Side-chain changes in a nanobody designed against a Desulfurellales cytoplasmic protein

Target, a cytoplasmic protein from Desulfurellales (possibly one domain of it): MKTLFYVLKDPSNTMDYYHLFLNVKDLRKKNYDVKIILEGYATSVVQKMSDKNHPLNAAYEDIKGSIVAVCKGCAIATKSLEAAEAQGLPVIGNLDNHVALEPFIKDGYNIIVF

Starting nanobody (VHH): QVQLQESGGGLEQPGGSLRLSCATSGVISGILLRGWYRQAPGKQRELVATFARSGATNYADFVEGRFTISRDNAKNTVYLQMNGLRPEDTAVYYCHARSYDEEIFEIYNYWGQGTQVTVSS

Computed backbone of the complex, before any changes:
């Protein structure tokens, strides 16, 4: 079962992100193929939640391995590009500096917009 | 097949130095991050240092400026220079590489077998 979380929410939505991370962790534990794309303001998650003082830092670190694309254009705009690269996260700009969804649709992913 | 092999571990006195090397056999395409981890008996494996594709480096807080990660791309080798060694640095040190296959959206992690570092008390 292939699941893609297409994540757009601003990281100030702490409660929403708690639920996202909780479900990503649960699905991974149950052997689902779970992938995360960070787009828009969500690209700043990699900068803000990598801070050890952030209340969601531990949860973020637990699921960070599911992040398969950080949007390049958006990461530049949110000043998160360096944080994404320093963490070894894939920075992707294959659709005019942004992340194309078509390859995931073609590969049969269940896409959940967050 | 890709293999990571650490060398340069050993026994050292407090305040001493060691230089760890991690040679890569084979080719890893799409490297995102190279790094060093360590694991002491009965403890979880913990990050020591990373070297990102961009050239950025990152160090665990306990390093306190004592260790330096570097690379030699021509030799496909990553190094960890360890200075000011302390007994609490005693652990098995593992080389790590993280890569990304953008055709299938998969992240791969490669680990070496580990090299023992022992710092006498």
């Amino acid at each position: 079962m292939k699941t893609l979380f297409y994540v757009l929410k601003d990281p100030s939505n702490t409660m929403d992100y708690y639920h996202l991370f909780l479900n990503v962790k649960d699905l991974r534990k149950k052997n689902y193929d779970v992938k995360i794309i960070l787009e828009g303001y969500a690209t700043s998650v990699v900068q803000k939640m990598s801070d050890k003082n952030h209340p969601l830092n531990a949860a973020y670190e637990d699921i960070k391995g599911s992040i398969v694309a950080v949007c390049k254009g958006c990461a530049i705009a949110t000043k998160s590009l360096e944080a994404a690269e320093a963490q070894g996260l894939p920075v992707i700009g294959n659709l005019d500096n942004h992340v194309a969804l078509e390859p995931f649709i073609k590969d049969g992913y269940n896409i959940i917009v967050f | 097949q890709v293999q990571l092999q650490e060398s340069g571990g050993g026994l050292e006195q407090p305040g001493g130095s060691l230089r760890l090397s991690c040679a890569t056999s084979g080719v890893i395409s799409g490297i995102l991050l190279r790094g060093w981890y360590r694991q002491a008996p009965g403890k979880q494996r913990e990050l020591v240092a990373t070297f990102a594709r961009s050239g950025a480096t990152n160090y665990a807080d306990f390093v306190e400026g004592r260790f330096t990660i570097s690379r030699d791309n021509a030799k496909n080798t990553v190094y960890l220079q360890m200075n000011g060694l302390r007994p609490e640095d005693t652990a098995v040190y593992y080389c790590h590489a993280r890569s990304y296959d953008e055709e299938i959206f998969e992240i791969y992690n490669y680990w070496g077998q580990g090299t023992q570092v022992t710092v006498s008390s």

Numbering is sequential along each chain and follows no antibody scheme. All structures and effects described here are computed rather than measured, with each design assessed at its predicted interface.

The site combines nonpolar surface and accessible backbone with several charged residues. In the binder's CDR1, Leu32 and Leu33 rest on target Gly88, and Leu32 also meets target Pro90. CDR2 Ser54 lies against target Glu85, and framework Asp61 forms a salt bridge with target Lys52. In CDR3, Tyr100 covers target Val68 and Pro90 and hydrogen-bonds to the Val68 backbone, Phe105 contacts target Lys35, Pro103 and Phe104, and Ile107 touches target Pro90. Binder Glu106 pairs with target Lys35, close to the like charge of target Asp33.

1. After L33M, predicted binding to the target is essentially unchanged. Binder Met33 keeps the leucine's contact with target Gly88 and adds Gln87, while binder Ala56 meets target Ala86. A flexible nonpolar chain of similar size seems acceptable here, but the added contacts bring no clear benefit. The starting design remains the running best.

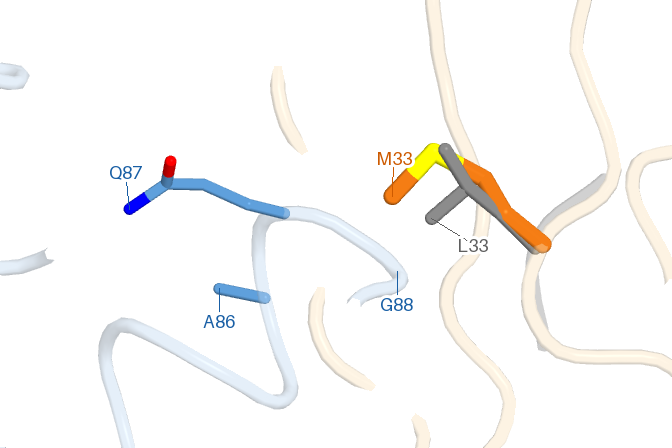
L33M beside target Ala86, Gln87 and Gly88, with the old side chain in gray, the new one in orange and target residues in blue. The close-ups each come from a single predicted structure, whose polar contacts are dashed; the discussion ignores those that don't recur across predictions.

2. S54K versus the running best: the predicted advantage in binding goes to the variant. Binder Lys54 lies against target Glu85, as the serine does, and also forms a salt bridge with it. Binder Leu33 gains target Gln87, and binder Ala52 and Ala56 settle against target Ala86. Pairing the acid with a long, positive side chain probably explains the gain. S54K is carried forward.

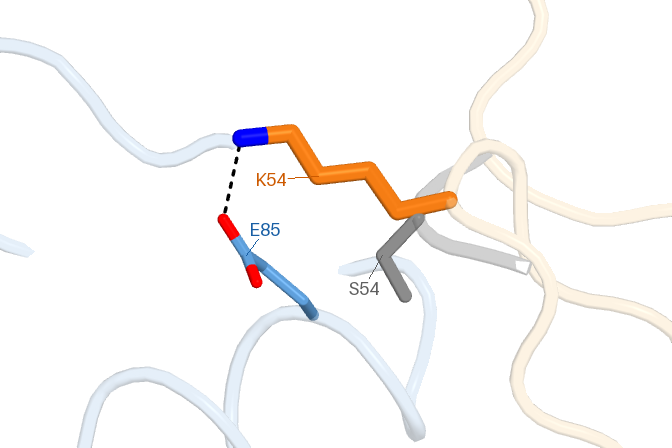
S54K beside target Glu85.

3. Grafting L32K+F105I+E106G onto the running best greatly loosens its predicted grip on the target. The variant cannot be placed reliably, so its contacts are unknown. It puts a charge where binder Leu32 covers target Pro90, removes the ring facing target Pro103 and Phe104, and deletes the acid paired with target Lys35. Any of these could contribute, and none is kept.

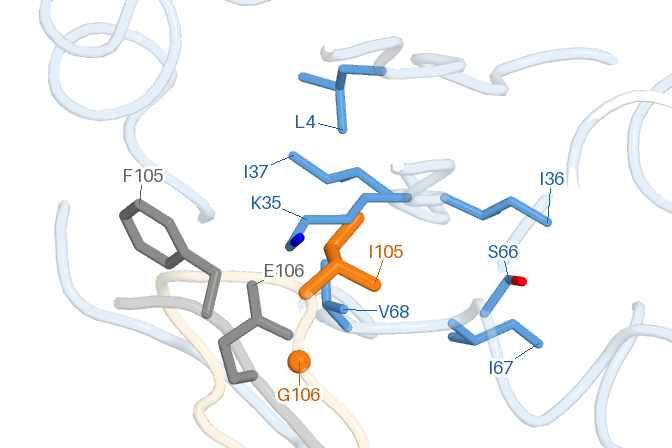
F105I+E106G laid onto the earlier design's pose, near target Lys35, Ile37 and Val68.

4. In the A52G+Y100N+F105N variant, predicted recognition of the target is far poorer than in the running best. No dependable binding geometry emerges. The binder loses the methyl group touching target Ala86, and small amides replace the rings on target Val68 and Pro90 and on target Pro103 and Phe104. Lost nonpolar surface is a plausible cause, and the variant is dropped.

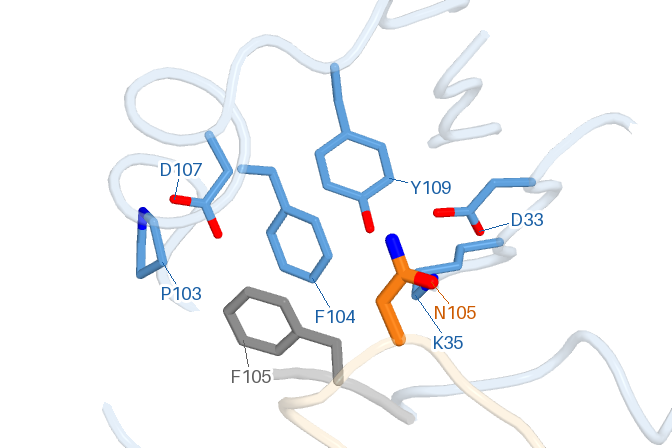
F105N laid onto the earlier design's pose, near target Lys35, Pro103 and Phe104.

5. After E102M+I107L, predicted binding is reduced. In the running best, binder Glu102 only grazes target Ile92, and binder Ile107 only brushes target Gly65, Ile67 and Val68. Met102 makes fuller contact with that isoleucine, and Leu107 rests on target Pro90. These closer contacts do not explain the loss. Neither change is kept.

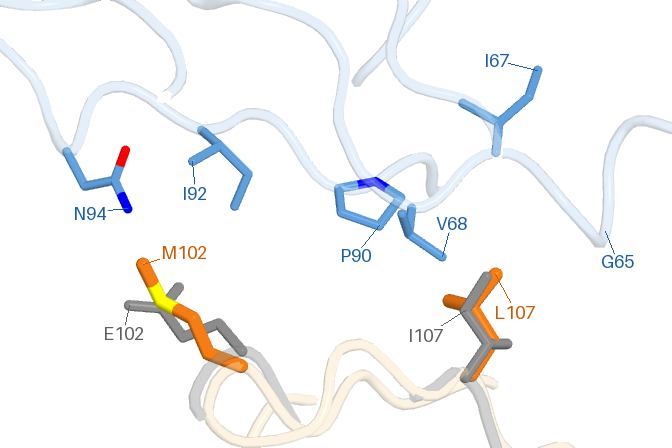
E102M+I107L with target Gly65, Val68, Pro90 and Ile92.

6. L32A versus the running best: predicted binding favors the running best. Binder Ala32 still touches target Gly88 but no longer reaches Pro90. Binder Tyr100 also loses both its packing and its hydrogen bond with target Val68, although binder Phe105 gains target Ile92 and binder Ile107 gains target Ser66 and Val68. This single change suggests that leucine's bulk both covers the proline and helps seat CDR3. Leu32 stays.

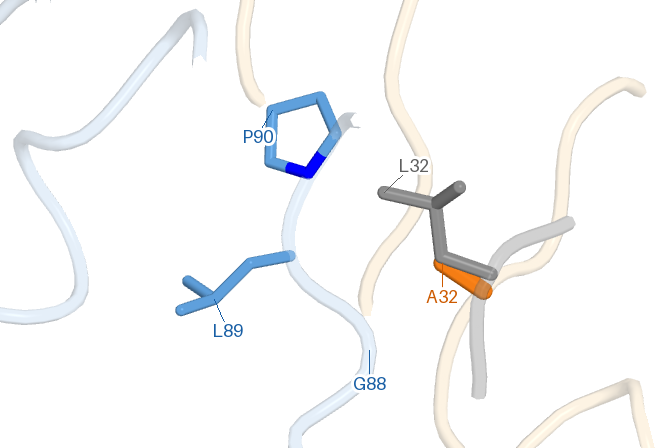
L32A beside target Gly88, Leu89 and Pro90.

7. Adding K54R+Y100R to the running best sharply weakens its modelled hold on the target. Binder Arg54 preserves the salt bridge to target Glu85. Binder Arg100 lies on target Pro90 and Ile92 but makes neither of the tyrosine's interactions with Val68. Binder Leu33 loses target Gln87, while binder Phe105 gains target Ala69 and Ile92. A charge replacing a ring on nonpolar surface is the likelier cause, though it is not isolated. Both changes are discarded.

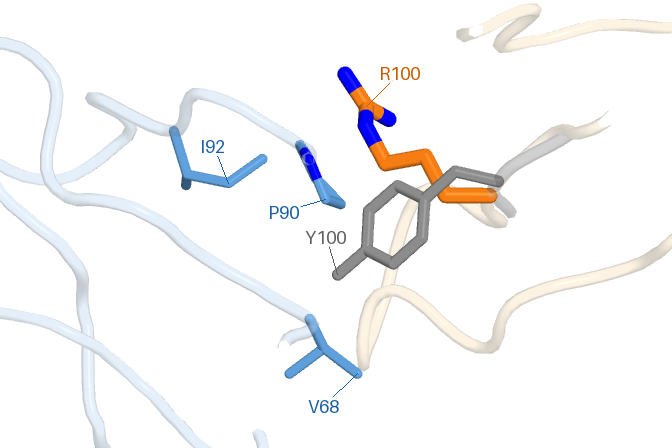
Y100R with target Val68, Pro90 and Ile92.

8. In the L33I variant, computed recognition of the target is about equal to that of the running best. Binder Ile33 contacts target Gln87 and Gly88 just as leucine does. As with methionine, a medium-sized nonpolar chain appears sufficient, whatever its branching. The running best keeps Leu33.

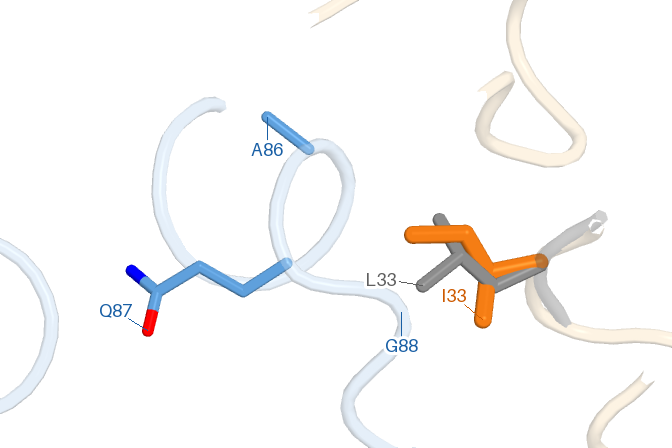
L33I beside target Ala86, Gln87 and Gly88.

9. After L33F, predicted binding is greatly reduced. Binder Leu33 fits against target Gln87 and Gly88, whereas the phenylalanine variant has no well-defined placement. Since methionine and isoleucine are tolerated, hydrophobicity alone seems insufficient, and a broad, rigid ring may fit poorly so near the target backbone. The change is dropped.

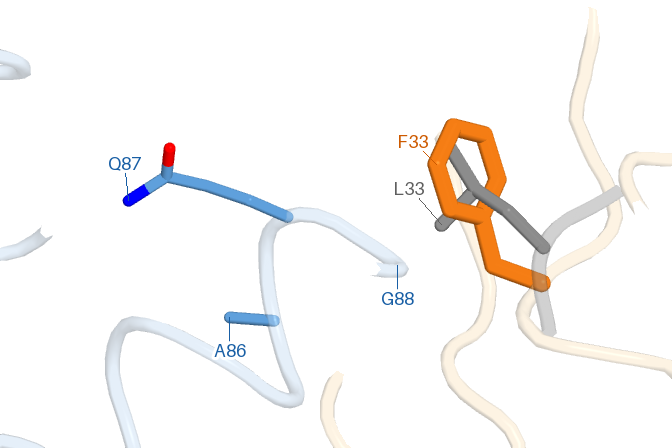
L33F beside target Ala86, Gln87 and Gly88.

10. L33V+Y100R+F105Y versus the running best: a large predicted binding advantage goes to the running best. Binder Val33 loses target Gln87 and scarcely reaches Gly88, and binder Arg100 again leaves target Val68 while contacting Pro90 and Ile92. Binder Tyr105 touches target Ile92, Asn94, Val99, Pro103 and Phe104, with hydrogen bonds to target Asn94 and the backbone of target Ala100. Losses at binder positions 33 and 100 may outweigh these additions. The variant is set aside.

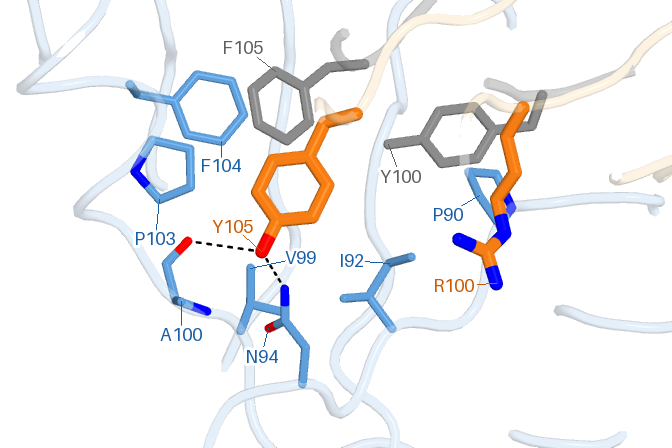
Y100R+F105Y with target Pro90, Ile92, Asn94, Pro103 and Phe104.

11. Grafting L32P+L33F+Y100F onto the running best greatly loosens its predicted grip. Binder Pro32 makes no stable contact, giving up target Gly88 and Pro90. Binder Phe33 does meet target Gln87 and Gly88 here. Binder Phe100 covers target Val68, Pro90 and Ile92 without the tyrosine's hydrogen bond, while binder Phe105 gains target Ile92 and binder Ile107 gains target Val68. The earlier single changes make CDR1 a likely source of the loss, leaving the effect of Y100F unresolved. Nothing is carried forward.

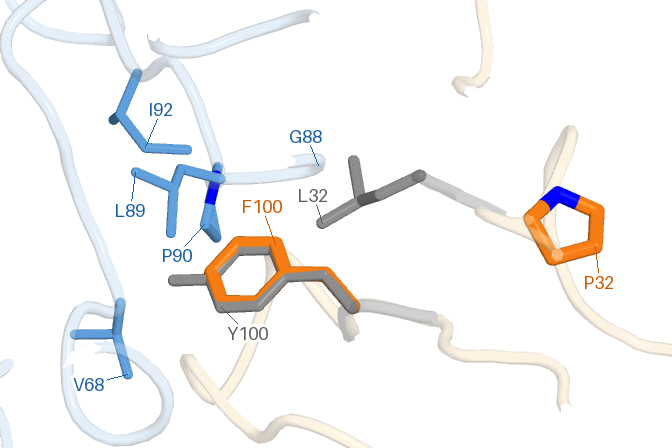
L32P+Y100F with target Val68, Gly88, Pro90 and Ile92.

12. In the R98S+F105I+I107D variant, predicted recognition is much poorer than in the running best. The arrangement of the complex is uncertain. The changes remove binder Arg98, which hydrogen-bonds to the backbone of target Gln87, and the ring facing target Pro103 and Phe104. They also put an acid near target Gly65 and Ile67, whose backbone carbonyls would be poor partners for it. Their shares cannot be separated, and all are dropped.

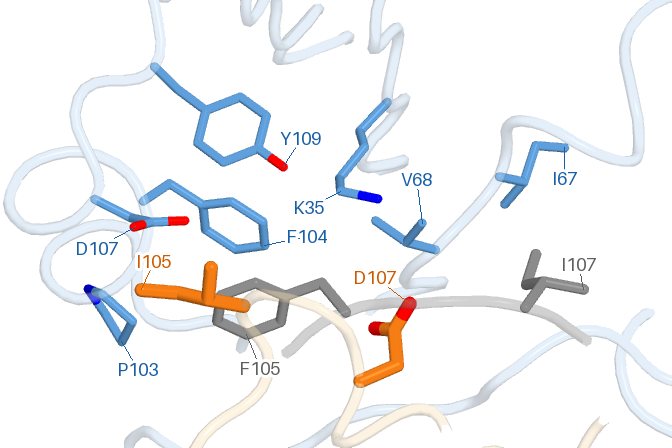
F105I+I107D laid onto the earlier design's pose, near target Lys35, Ile67, Val68, Pro103 and Phe104.

13. After L32D+F105Q, computed binding falls steeply. No reliable bound position is found. Binder Leu32 and Phe105 ordinarily cover target Pro90 and the Pro103 and Phe104 pair, respectively. An acid and an amide would probably shed water at a cost that these nonpolar surfaces cannot repay. The running best stands.

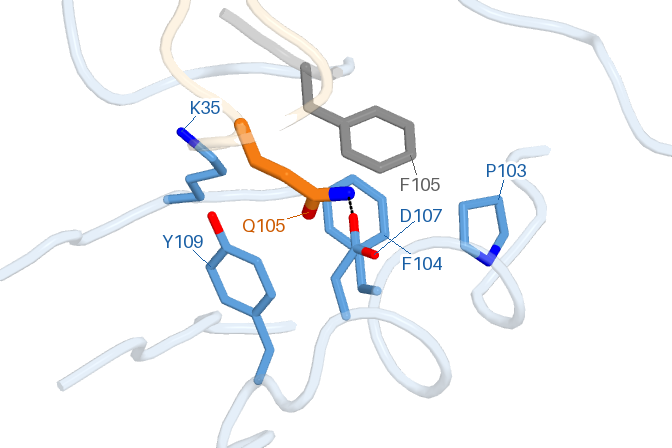
F105Q with target Lys35, Pro103 and Phe104.

14. L33A+N58Y+I107L versus the running best: the running best has the advantage in predicted binding. Where binder Asn58 only grazes target Ala86, Tyr58 contacts target Glu82, Glu85 and Ala86 and hydrogen-bonds to Glu85. Binder Leu107 reaches target Gly65 and Pro90, and binder Thr50 and Arg98 gain target Ala86 and Gly88, respectively. However, binder Ala33 hardly reaches target Gly88, binder Ala52 loses target Ala86, and binder Lys54 loses target Glu85, salt bridge included. The new contacts may displace more useful ones. The variant is not kept.

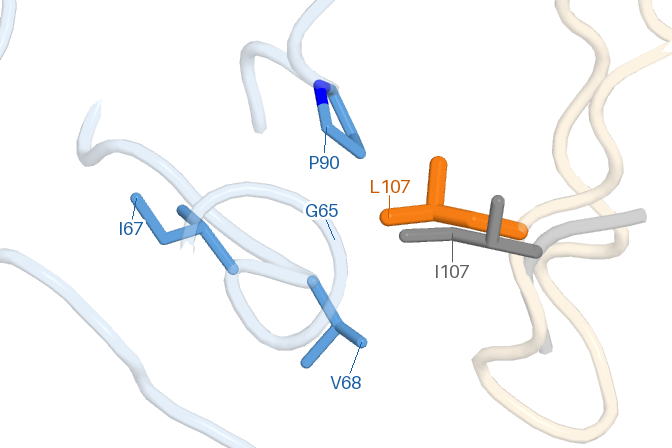
I107L with target Gly65, Ile67, Val68 and Pro90.

15. Introducing L33P+N58Y+I107T into the running best severely weakens its predicted hold. The variant has no trustworthy placement from which to read contacts. Binder Asn58 and Ile107 touch the target only lightly beforehand, whereas binder Leu33 rests on target Gln87 and Gly88. Proline may disturb that fit by constraining the CDR1 backbone, although its effect is not isolated. These changes are discarded.

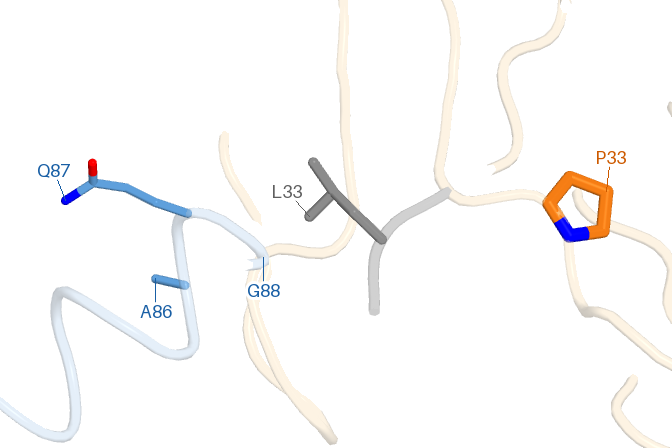
L33P laid onto the earlier design's pose, beside target Ala86, Gln87 and Gly88.

16. In the F105Y+I107N variant, predicted recognition is improved over the running best. Binder Tyr105 keeps a ring on target Pro103 and Phe104 and exchanges contact with target Lys35 for Val68. Binder Asn107 replaces the isoleucine's glancing contacts with hydrogen bonds to the backbone of target Gly65 and Ile67. A neutral amide, able to donate and accept hydrogen bonds, plausibly suits this stretch of backbone. Neither change can be credited alone, and both are carried forward.

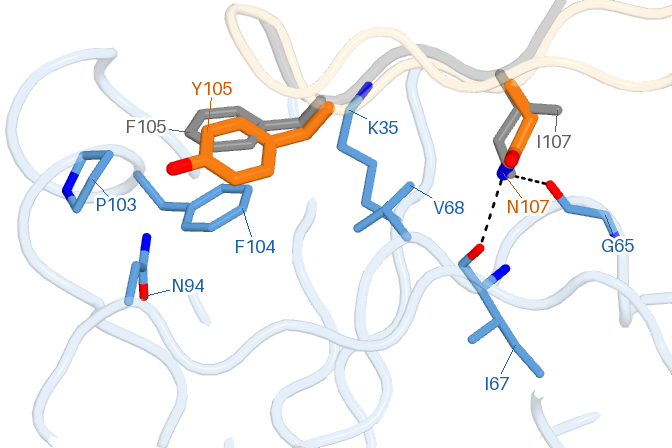
F105Y+I107N with target Gly65, Ile67, Val68, Pro103 and Phe104.

17. After R53K+N58G+Y100F, predicted binding is improved. Binder position 53 has no persistent target contact before or after, and binder Gly58 gives up a faint touch on target Ala86. Binder Phe100 stays on target Val68 and Pro90, but lacks the tyrosine's hydrogen bond to the Val68 backbone and its contact with target Ile92 in the running best. The contacts do not account for the gain, though they suggest that the hydroxyl is dispensable in this setting. All three changes are kept.

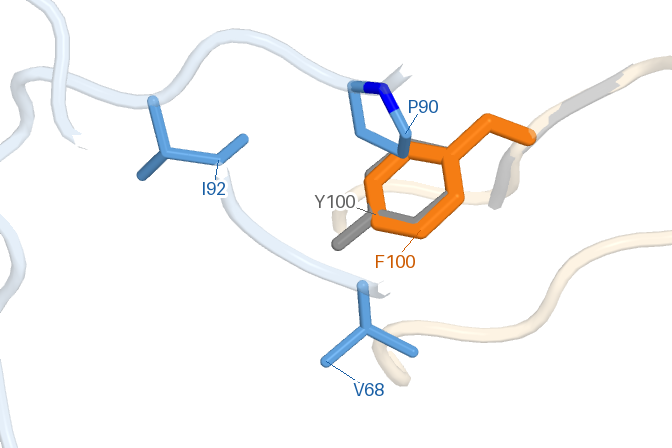
Y100F with target Val68, Pro90 and Ile92.

The overall best is variant 17, which carries R53K+S54K+N58G+Y100F+F105Y+I107N. Its interface is modelled with confidence, and its predicted binding is far better than that of the starting design.

Final nanobody: QVQLQESGGGLEQPGGSLRLSCATSGVISGILLRGWYRQAPGKQRELVATFAKKGATGYADFVEGRFTISRDNAKNTVYLQMNGLRPEDTAVYYCHARSFDEEIYENYNYWGQGTQVTVSS

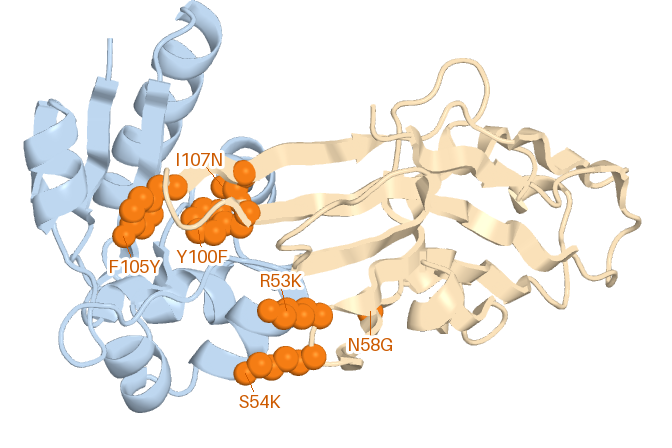
The whole final complex, with the target in pale blue, the binder in pale orange and side chains that differ from the start as orange spheres.

The predictions favor a binder that covers the target's nonpolar surface with well-sized side chains. In CDR1, this means Leu32 over target Gly88 and Pro90, and leucine, isoleucine or methionine at position 33 against target Gln87 and Gly88. In CDR3, it means aromatic rings at position 100, on target Val68 and Pro90, and at position 105, on target Phe104. In the final design, binder Tyr105 also touches target Val68 and hydrogen-bonds to target Asn94.

Around this core, the predictions favor matched polar partners. The clearest is a positive side chain at binder position 54 opposite target Glu85, since S54K helps on its own. Binder Asn107, which bonds to the backbone of target Gly65 and Ile67, is favored in combination with Tyr105. Salt bridges from binder Asp61 to target Lys52 and from binder Glu106 to target Lys35 persist, although their separate value is untested.

The predictions disfavor alanine at binder position 32 and phenylalanine at 33. With less certainty, because the changes come in groups, they also disfavor charge or proline at 32, small residues or proline at 33, and loss of the ring at 100 or 105. Extra contacts alone are a poor guide, especially when they come at the expense of those with target Val68, Glu85 or Pro90.